Q: What is the target, and where does the binder sit on it?

A: The target is a phosphoribosyltransferase from Vulcanisaeta. The site combines one face of a helix with a neighbouring strand and loops, and a 94-residue minibinder rests its first two helices against it. All structures and binding outcomes here are computed predictions, not measurements.

Q: The target sequence is: MEFLVLNWQRLVDLTLDLSLMVKESGYRPDSIIAILRGGYIVGKLVSDFLGIDDLAVLGLVSYGTKIGQGEEPVVTYPIIRDLRGKSVLVVDDVADTGKTLATARDLTRFYGAREVRVATLYVKPWSRVKPDYYVGVTDKWVLFPWEVGEVVRNQAQGSDPESVIRNLRLSEYFGNDFVTKLARLLH

The starting binder is: NEELFEKLAKILLESPDIVNKAKGIEAKIIFQKHAHQLVLKLFREGKVTEKAVEDFKKIAKEEVEWAKKNLPPSDAEYLEKSFDYFIEKLKELL

Modelled complex:
């Protein structure tokens, strides 16, 4: 598996690029709906960069919701916002299959939004939904800076997290002090 | 089916009116989570079915029982009324 590793500075820069795309398109959202969990951080940054204070969340998960249930996302946290007549920007970190984004768009429309557009940092080449705004296309696993612990833990699977840290070259992205502390935490 | 979309959207859009009177956020989250989920299911299936409504009534009963034990009585009452109204509106589409 090949990773595209992002440090915090690169993430912020990409999200600024995404925000510029939205602004330069002329779209003026009244509200942002960020898809939990990773989409919240991107959505909060977009909220800040565009000056859109109305930021709400939508929790969606696939897999593991019920035995025999398909891949349709399940709502884990609903939209708690009056969207009637509003222009909405739905924000997530990556468009993978596109099912989460399609569900979020449908729910936002059901809840009265006048217009809905979708923004992500990355899109997978196999996604069935193409966001209205995205910064890049990649077939790699994007390692966001907020999920370094989760990825290292999952890749180690009870073996040596220091080996995973070295193989991913995390010190090049986060520095030696960070990776030393991270290794101590995950032991 | 555009007609079904408009009917479900109207029901979903109006669905928080009662539960928004609750003082706490818990009743609002519980009701709207399940309302979102059911509307998505019904739209994707292309119709409102008796089975889907009956399954939802079971979910609503369990949530109301939990709310009566764990939330302020007025909030549990608003949650129950919200489920009852939502179910009633969906039955009109059977």
């Amino acid at each position: 598996m090949e990773f595209l590793v992002l440090n915090w500075q690169r993430l912020v820069d990409l999200t600024l690029d995404l925000s510029l795309m939205v602004k330069e398109s002329g779209y003026r959202p009244d509200s942002i709906i960020a898809i939990l969990r990773g989409g919240y951080i991107v959505g909060k940054l977009v909220s800040d960069f565009l000056g859109i204070d109305d930021l709400a969340v939508l929790g969606l998960v696939s897999y593991g919701t019920k035995i025999g249930q398909g891949e349709e996302p399940v709502v884990t946290y609903p939209i708690i916002r009056d969207l009637r007549g509003k222009s909405v920007l739905v924000v997530d970190d990556v468009a993978d299959t596109g099912k989460t984004l399609a569900t979020a768009r449908d729910l936002t429309r059901f809840y009265g939004a006048r217009e809905v557009r979708v923004a992500t940092l990355y899109v997978k080449p196999w996604s069935r939904v193409k966001p209205d705004y995205y910064v890049g296309v990649t077939d790699k696993w994007v390692l966001f800076p907020w999920e370094v612990g989760e990825v290292v833990r999952n890749q180690a699977q009870g073996s040596d997290p220091e080996s995973v840290i070295r193989n991913l070259r995390l010190s090049e992205y986060f520095g030696n002090d960070f990776v030393t502390k991270l290794a101590r935490l995950l032991h | 089916n555009e007609e079904l979309f408009e009917k479900l959207a109207k029901i979903l859009l109006e669905s928080p009116d009662i539960v928004n009177k609750a003082k706490g956020i818990e009743a609002k989250i519980i009701f709207q989570k399940h309302a979102h989920q059911l509307v998505l299911k019904l739209f994707r299936e292309g119709k409102v079915t008796e089975k889907a409504v009956e399954d939802f009534k079971k979910i609503a009963k369990e949530e109301v029982e939990w709310a009566k034990k764990n939330l302020p009585p007025s909030d549990a009452e608003y949650l129950e009324k919200s489920f009852d109204y939502f179910i009633e509106k969906l039955k009109e589409l059977l």

Would H to S at position 36, in the binder's second helix, make it bind any differently?

A: Yes, more strongly, by prediction. H36 lies against the target's V75, P78, L107 and Y111 and hydrogen-bonds to the backbone of I79. Serine loses that bond and only grazes the others, so the gain may reflect relief of crowding. S36 is carried forward.

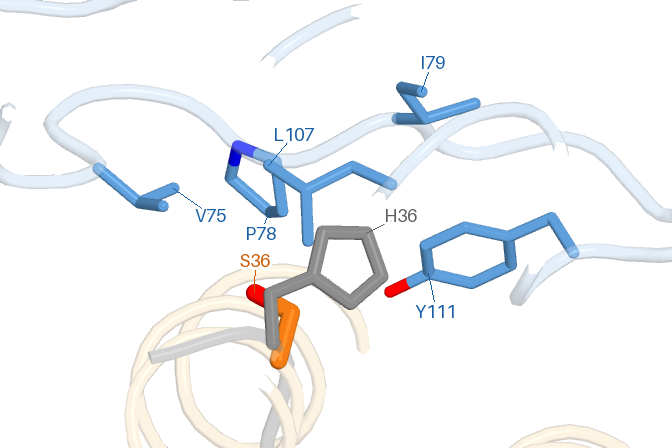
H to S at position 36, with the old side chain gray, the new one orange and target V75, P78, I79, L107 and Y111 blue. Only one of the repeated predictions is pictured each time, with dashes for its possible hydrogen bonds; a bond that most other predictions lack is treated as absent in the text.

Q: Is Q to N at position 37, next door, a gain-of-affinity substitution?

A: Yes, predicted affinity improves over the best design so far. Both amides hydrogen-bond to the backbone of target V75, but the shorter asparagine also rests against that residue. Binder S36 gains a hydrogen bond to target Y111, although binder R44 loses a salt bridge to D106. The shorter reach may seat the helix better. N37 is kept.

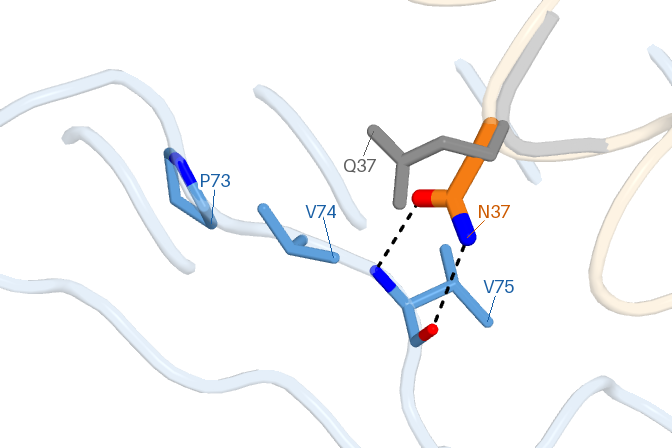
Q to N at position 37, beside target P73, V74 and V75.

Q: Is V to F at position 39, also in the second helix, favourable or unfavourable for binding?

A: Unfavourable, in the prediction. Valine touches only target F110. Phenylalanine also reaches D106 and L107, but the binder's L40 and F43 lose contact with F110, suggesting that the ring displaces its neighbours. V39 stays.

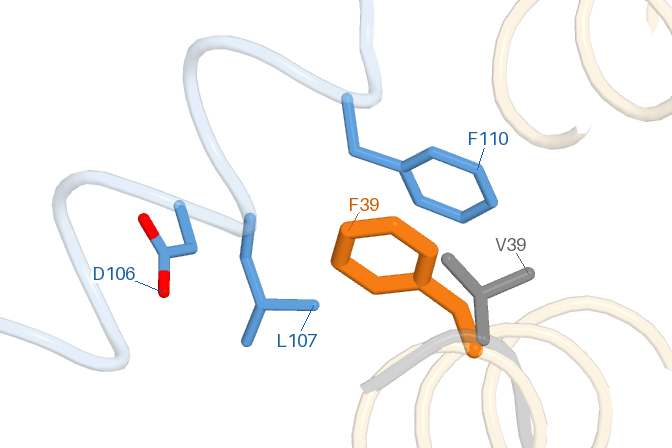
V to F at position 39, with target D106, L107 and F110.

Q: What's the likely effect of V to Q at position 39?

A: A predicted loss in binding. Glutamine hardly meets target F110, and binder L40 loses its contact with that ring. A polar amide is probably a poor partner for this hydrophobic surface, so valine remains.

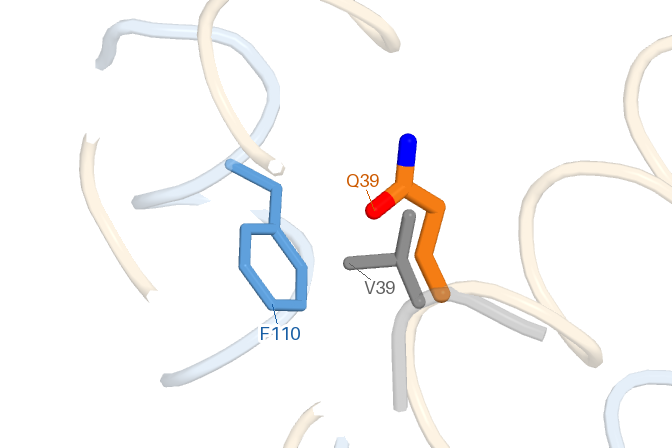
V to Q at position 39, next to target F110.

Q: Would R to E at position 44, further along that helix, change binding?

A: Yes, it is predicted to be far weaker. Arginine forms a salt bridge with target E72 and hydrogen-bonds to T103 and the backbone of P73. Glutamate gives up these bonds and puts a negative charge beside E72, which probably repels it. R44 is retained.

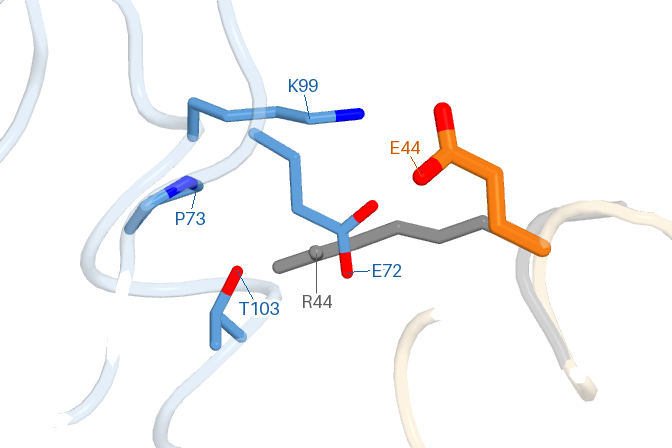
R to E at position 44, among target E72, P73, K99 and T103.

Q: Does P to L at position 16, in the first helix, raise affinity?

A: Yes, computed affinity improves greatly. Proline has no steady contact with the target, whereas leucine settles against its Y111. Covering that aromatic ring may explain the gain, and replacing proline may also steady the helix. L16 joins S36 and N37 in the best design so far.

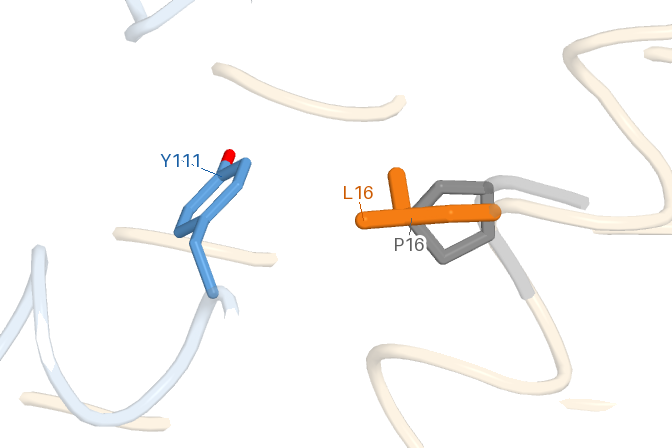
P to L at position 16, beside target Y111.

Q: Is D to A at neighbouring position 17 favourable or unfavourable?

A: Neither; it looks neutral in the prediction. Alanine removes a salt bridge to target R84, which suggests that this charge pair adds little overall, as is common where water competes for the charges. The substitution is not carried forward.

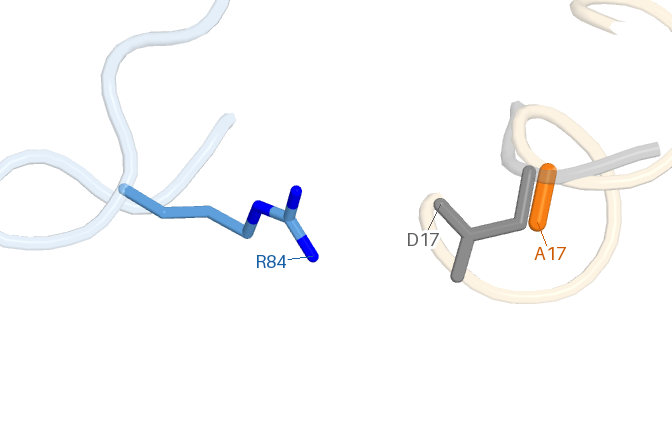
D to A at position 17, near target R84.

Q: What should we expect from A to L at position 9, in the first helix?

A: A loss in modelled binding. Both residues touch target F110, and leucine finds no additional partner. The contacts don't explain the loss, though the space may suit only a small side chain. A9 stays.

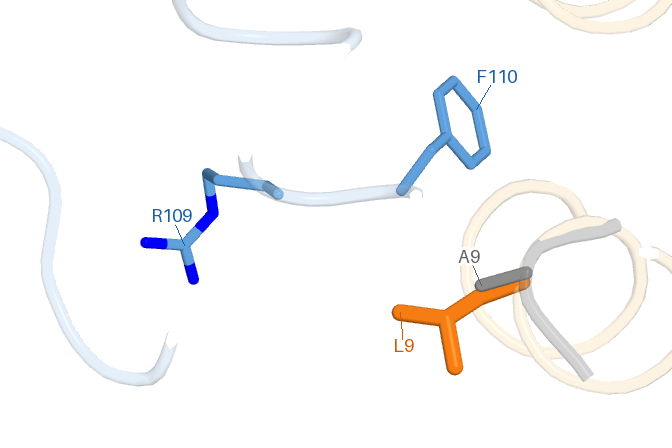
A to L at position 9, with target R109 and F110.

Q: Would F to Y at position 43, in the second helix, alter binding?

A: No, predicted binding is essentially the same. Tyrosine preserves the contact with target F110 and also touches D106. The shared ring seems to be enough, with no evident benefit from the hydroxyl. F43 remains.

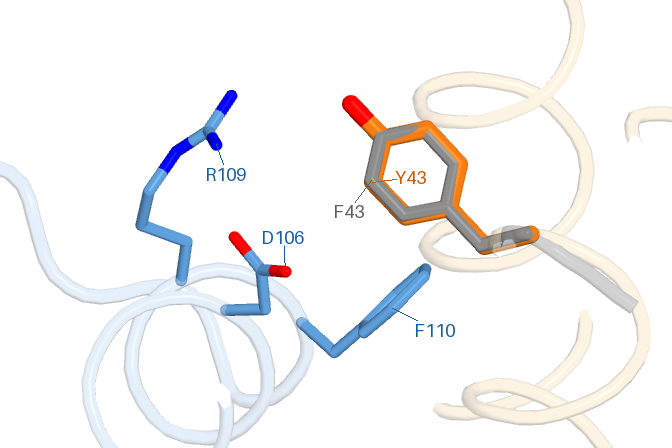
F to Y at position 43, near target D106, R109 and F110.

Q: Is L to F at position 40, on the same helix, a gain-of-affinity substitution?

A: No, it sharply reduces predicted affinity. Leucine spans T103, L107 and F110 on the target helix, while phenylalanine keeps only T103. The binder's L8, S36 and R44 also lose contacts, as though the rigid ring cannot fit without disturbing the wider interface. L40 is retained.

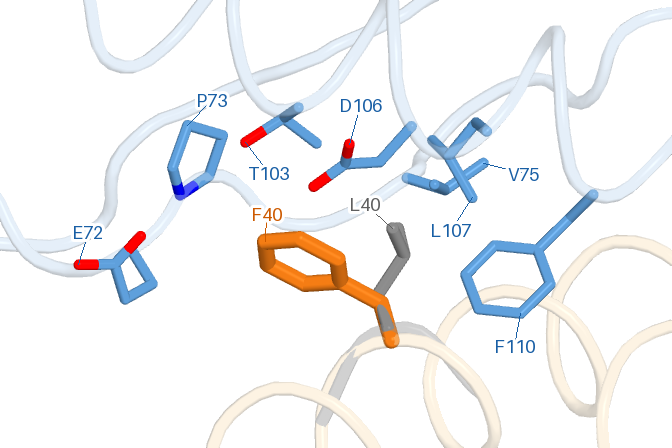
L to F at position 40, with target residues including T103, L107 and F110.

Q: Does I to K at position 29, earlier in the second helix, help or hurt?

A: Neither, according to the prediction. Isoleucine lies against target Y77, P78 and I80, and lysine keeps Y77 and I80. Its long hydrocarbon stem can plausibly stand in for isoleucine while its charge stays in water. I29 stays.

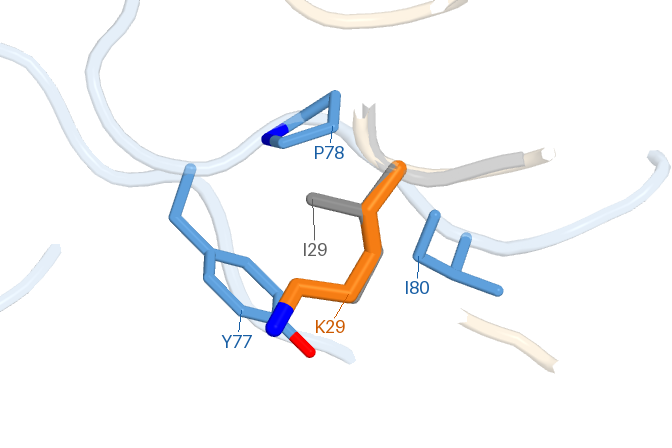
I to K at position 29, beside target Y77, P78 and I80.

Q: What's the likely effect of V to L at position 39?

A: No real change in predicted binding. Leucine meets target F110 as valine does and, unlike phenylalanine or glutamine, leaves the neighbouring contacts intact. This position appears to prefer an aliphatic side chain. The best design so far keeps valine.

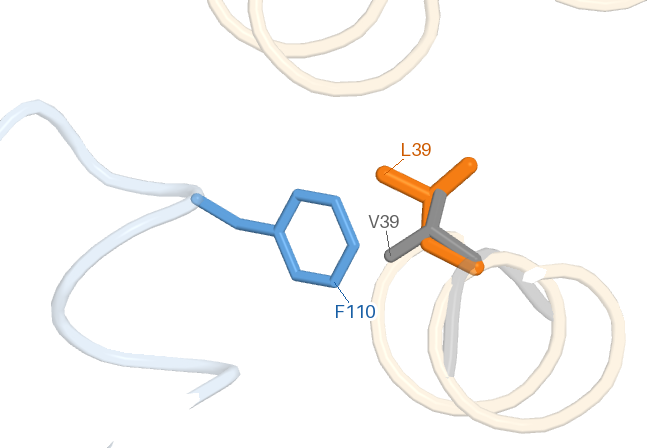
V to L at position 39, next to target F110.

Q: Would E to K at position 77, in the binder's fourth helix, make a difference to binding?

A: No, essentially none is predicted. Neither residue makes a steady contact with the target, which probably explains why reversing the charge is tolerated. The binder keeps E77.

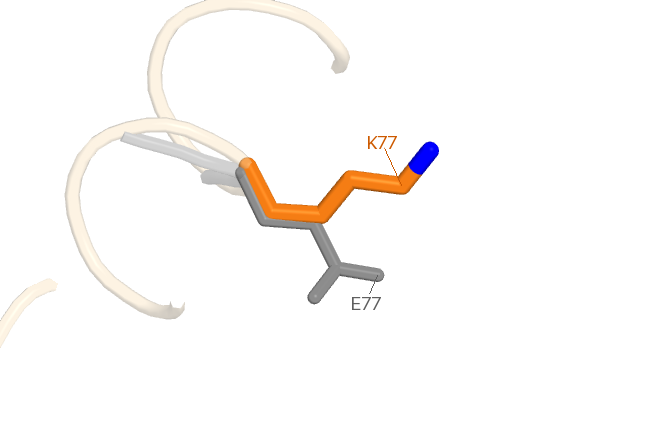
E to K at position 77, with no target residue close enough to be drawn.

Q: Does L to V at position 40 improve affinity?

A: No, computed affinity is about unchanged. Valine still touches target T103 and L107, though it no longer reaches F110. Set beside the phenylalanine result, this suggests that the position accepts a smaller aliphatic group much more readily than a bulky ring. L40 remains.

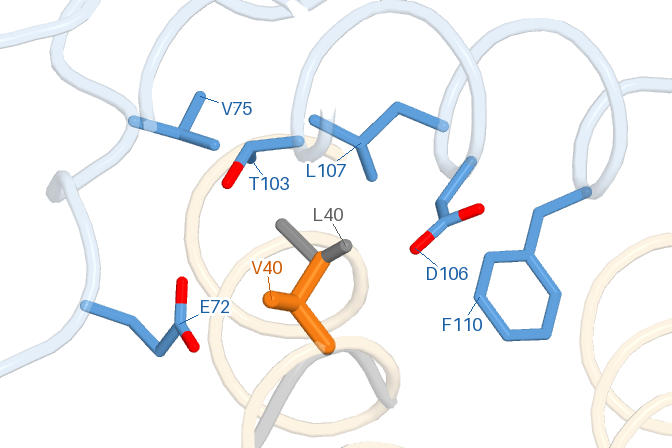
L to V at position 40, with target residues including T103, L107 and F110.

Q: Is K to F at position 33, in the second helix, favourable or unfavourable?

A: Unfavourable for predicted binding. Lysine rests on target P78, whereas phenylalanine lies against V75 and T76. Binder I29 loses contact with Y77 and P78, and binder S36 with L107, so the ring may unsettle more packing than it supplies. K33 stays.

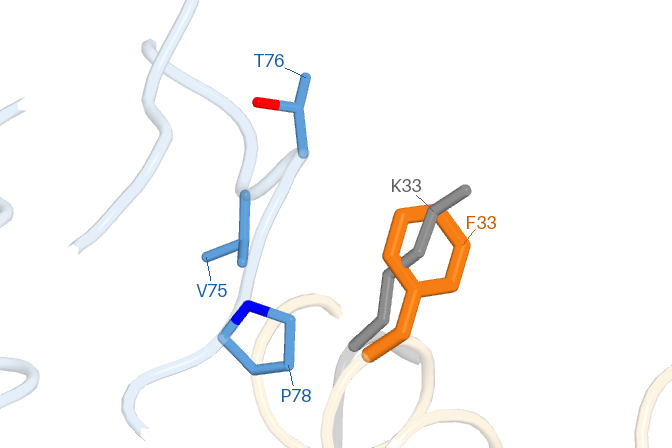
K to F at position 33, beside target V75, T76 and P78.

Q: What is L to F at position 16 likely to do?

A: It leaves modelled binding about the same. Both side chains sit against target Y111, which proline does not steadily reach. Hydrophobic contact seems to matter here, with no extra reward for an aromatic ring. L16 is retained.

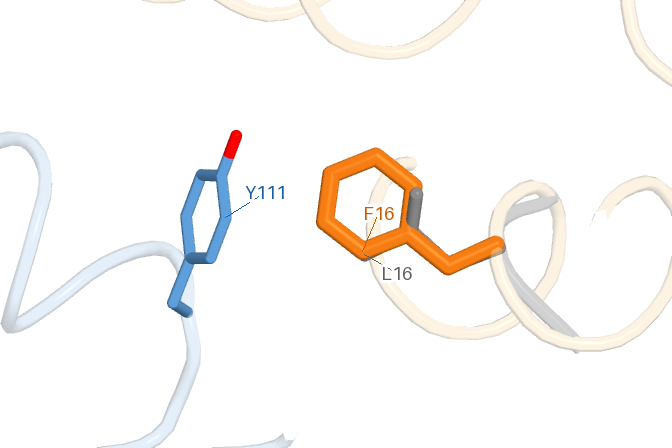
L to F at position 16, next to target Y111.

Q: Would a design with R to W at position 44 bind differently from the best design so far?

A: No, it is predicted to bind much the same. Tryptophan gives up arginine's salt bridge and hydrogen bonds but lies against target E72 and T103, and that packing may compensate. A positive charge thus appears optional, pointing to repulsion as a likely problem with glutamate. R44 stays.

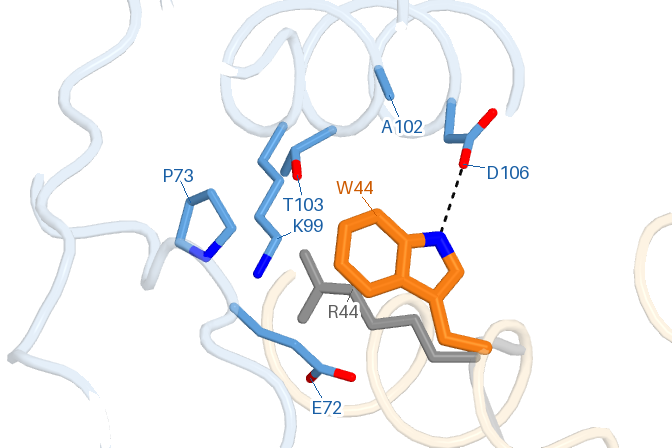
R to W at position 44, with target residues including E72, P73 and T103.

Q: Which design is best overall?

A: The one combining H to S at position 36, Q to N at position 37 and P to L at position 16. It is predicted to bind far better than the start, and its interface is modelled with confidence. Its sequence is: NEELFEKLAKILLESLDIVNKAKGIEAKIIFQKHASNLVLKLFREGKVTEKAVEDFKKIAKEEVEWAKKNLPPSDAEYLEKSFDYFIEKLKELL

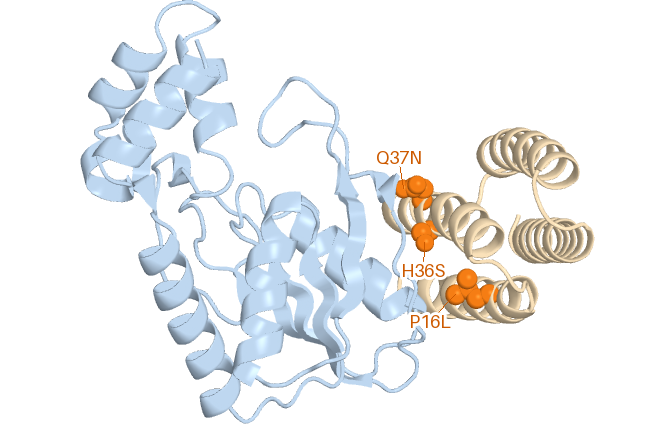
The final complex, with the target pale blue, the binder pale orange and the side chains that differ from the start as orange spheres.

Q: So what does this target want from a binder?

A: The predictions favour hydrophobic cover for the target's F110 and Y111. The binder's first helix supplies F5, L8, L12 and L13, along with a small alanine at position 9 and leucine or phenylalanine at 16. The second helix adds valine or leucine at 39 and 40, and either phenylalanine or tyrosine at 43. Short polar side chains are preferred at 36 and 37, where they hydrogen-bond to target Y111 and the V75 backbone. Arginine or tryptophan serves at 44, facing target E72, while binder positions 17, 29 and 77 tolerate the substitutions tried.

The predictions weigh most heavily against proline at binder position 16, phenylalanine at 40 and glutamate at 44. They also disfavour leucine at 9, phenylalanine at 33 or 39, and glutamine at 39. Added bulk appears to help where it reaches uncovered hydrophobic surface, and to hurt where it disturbs neighbours that already fit.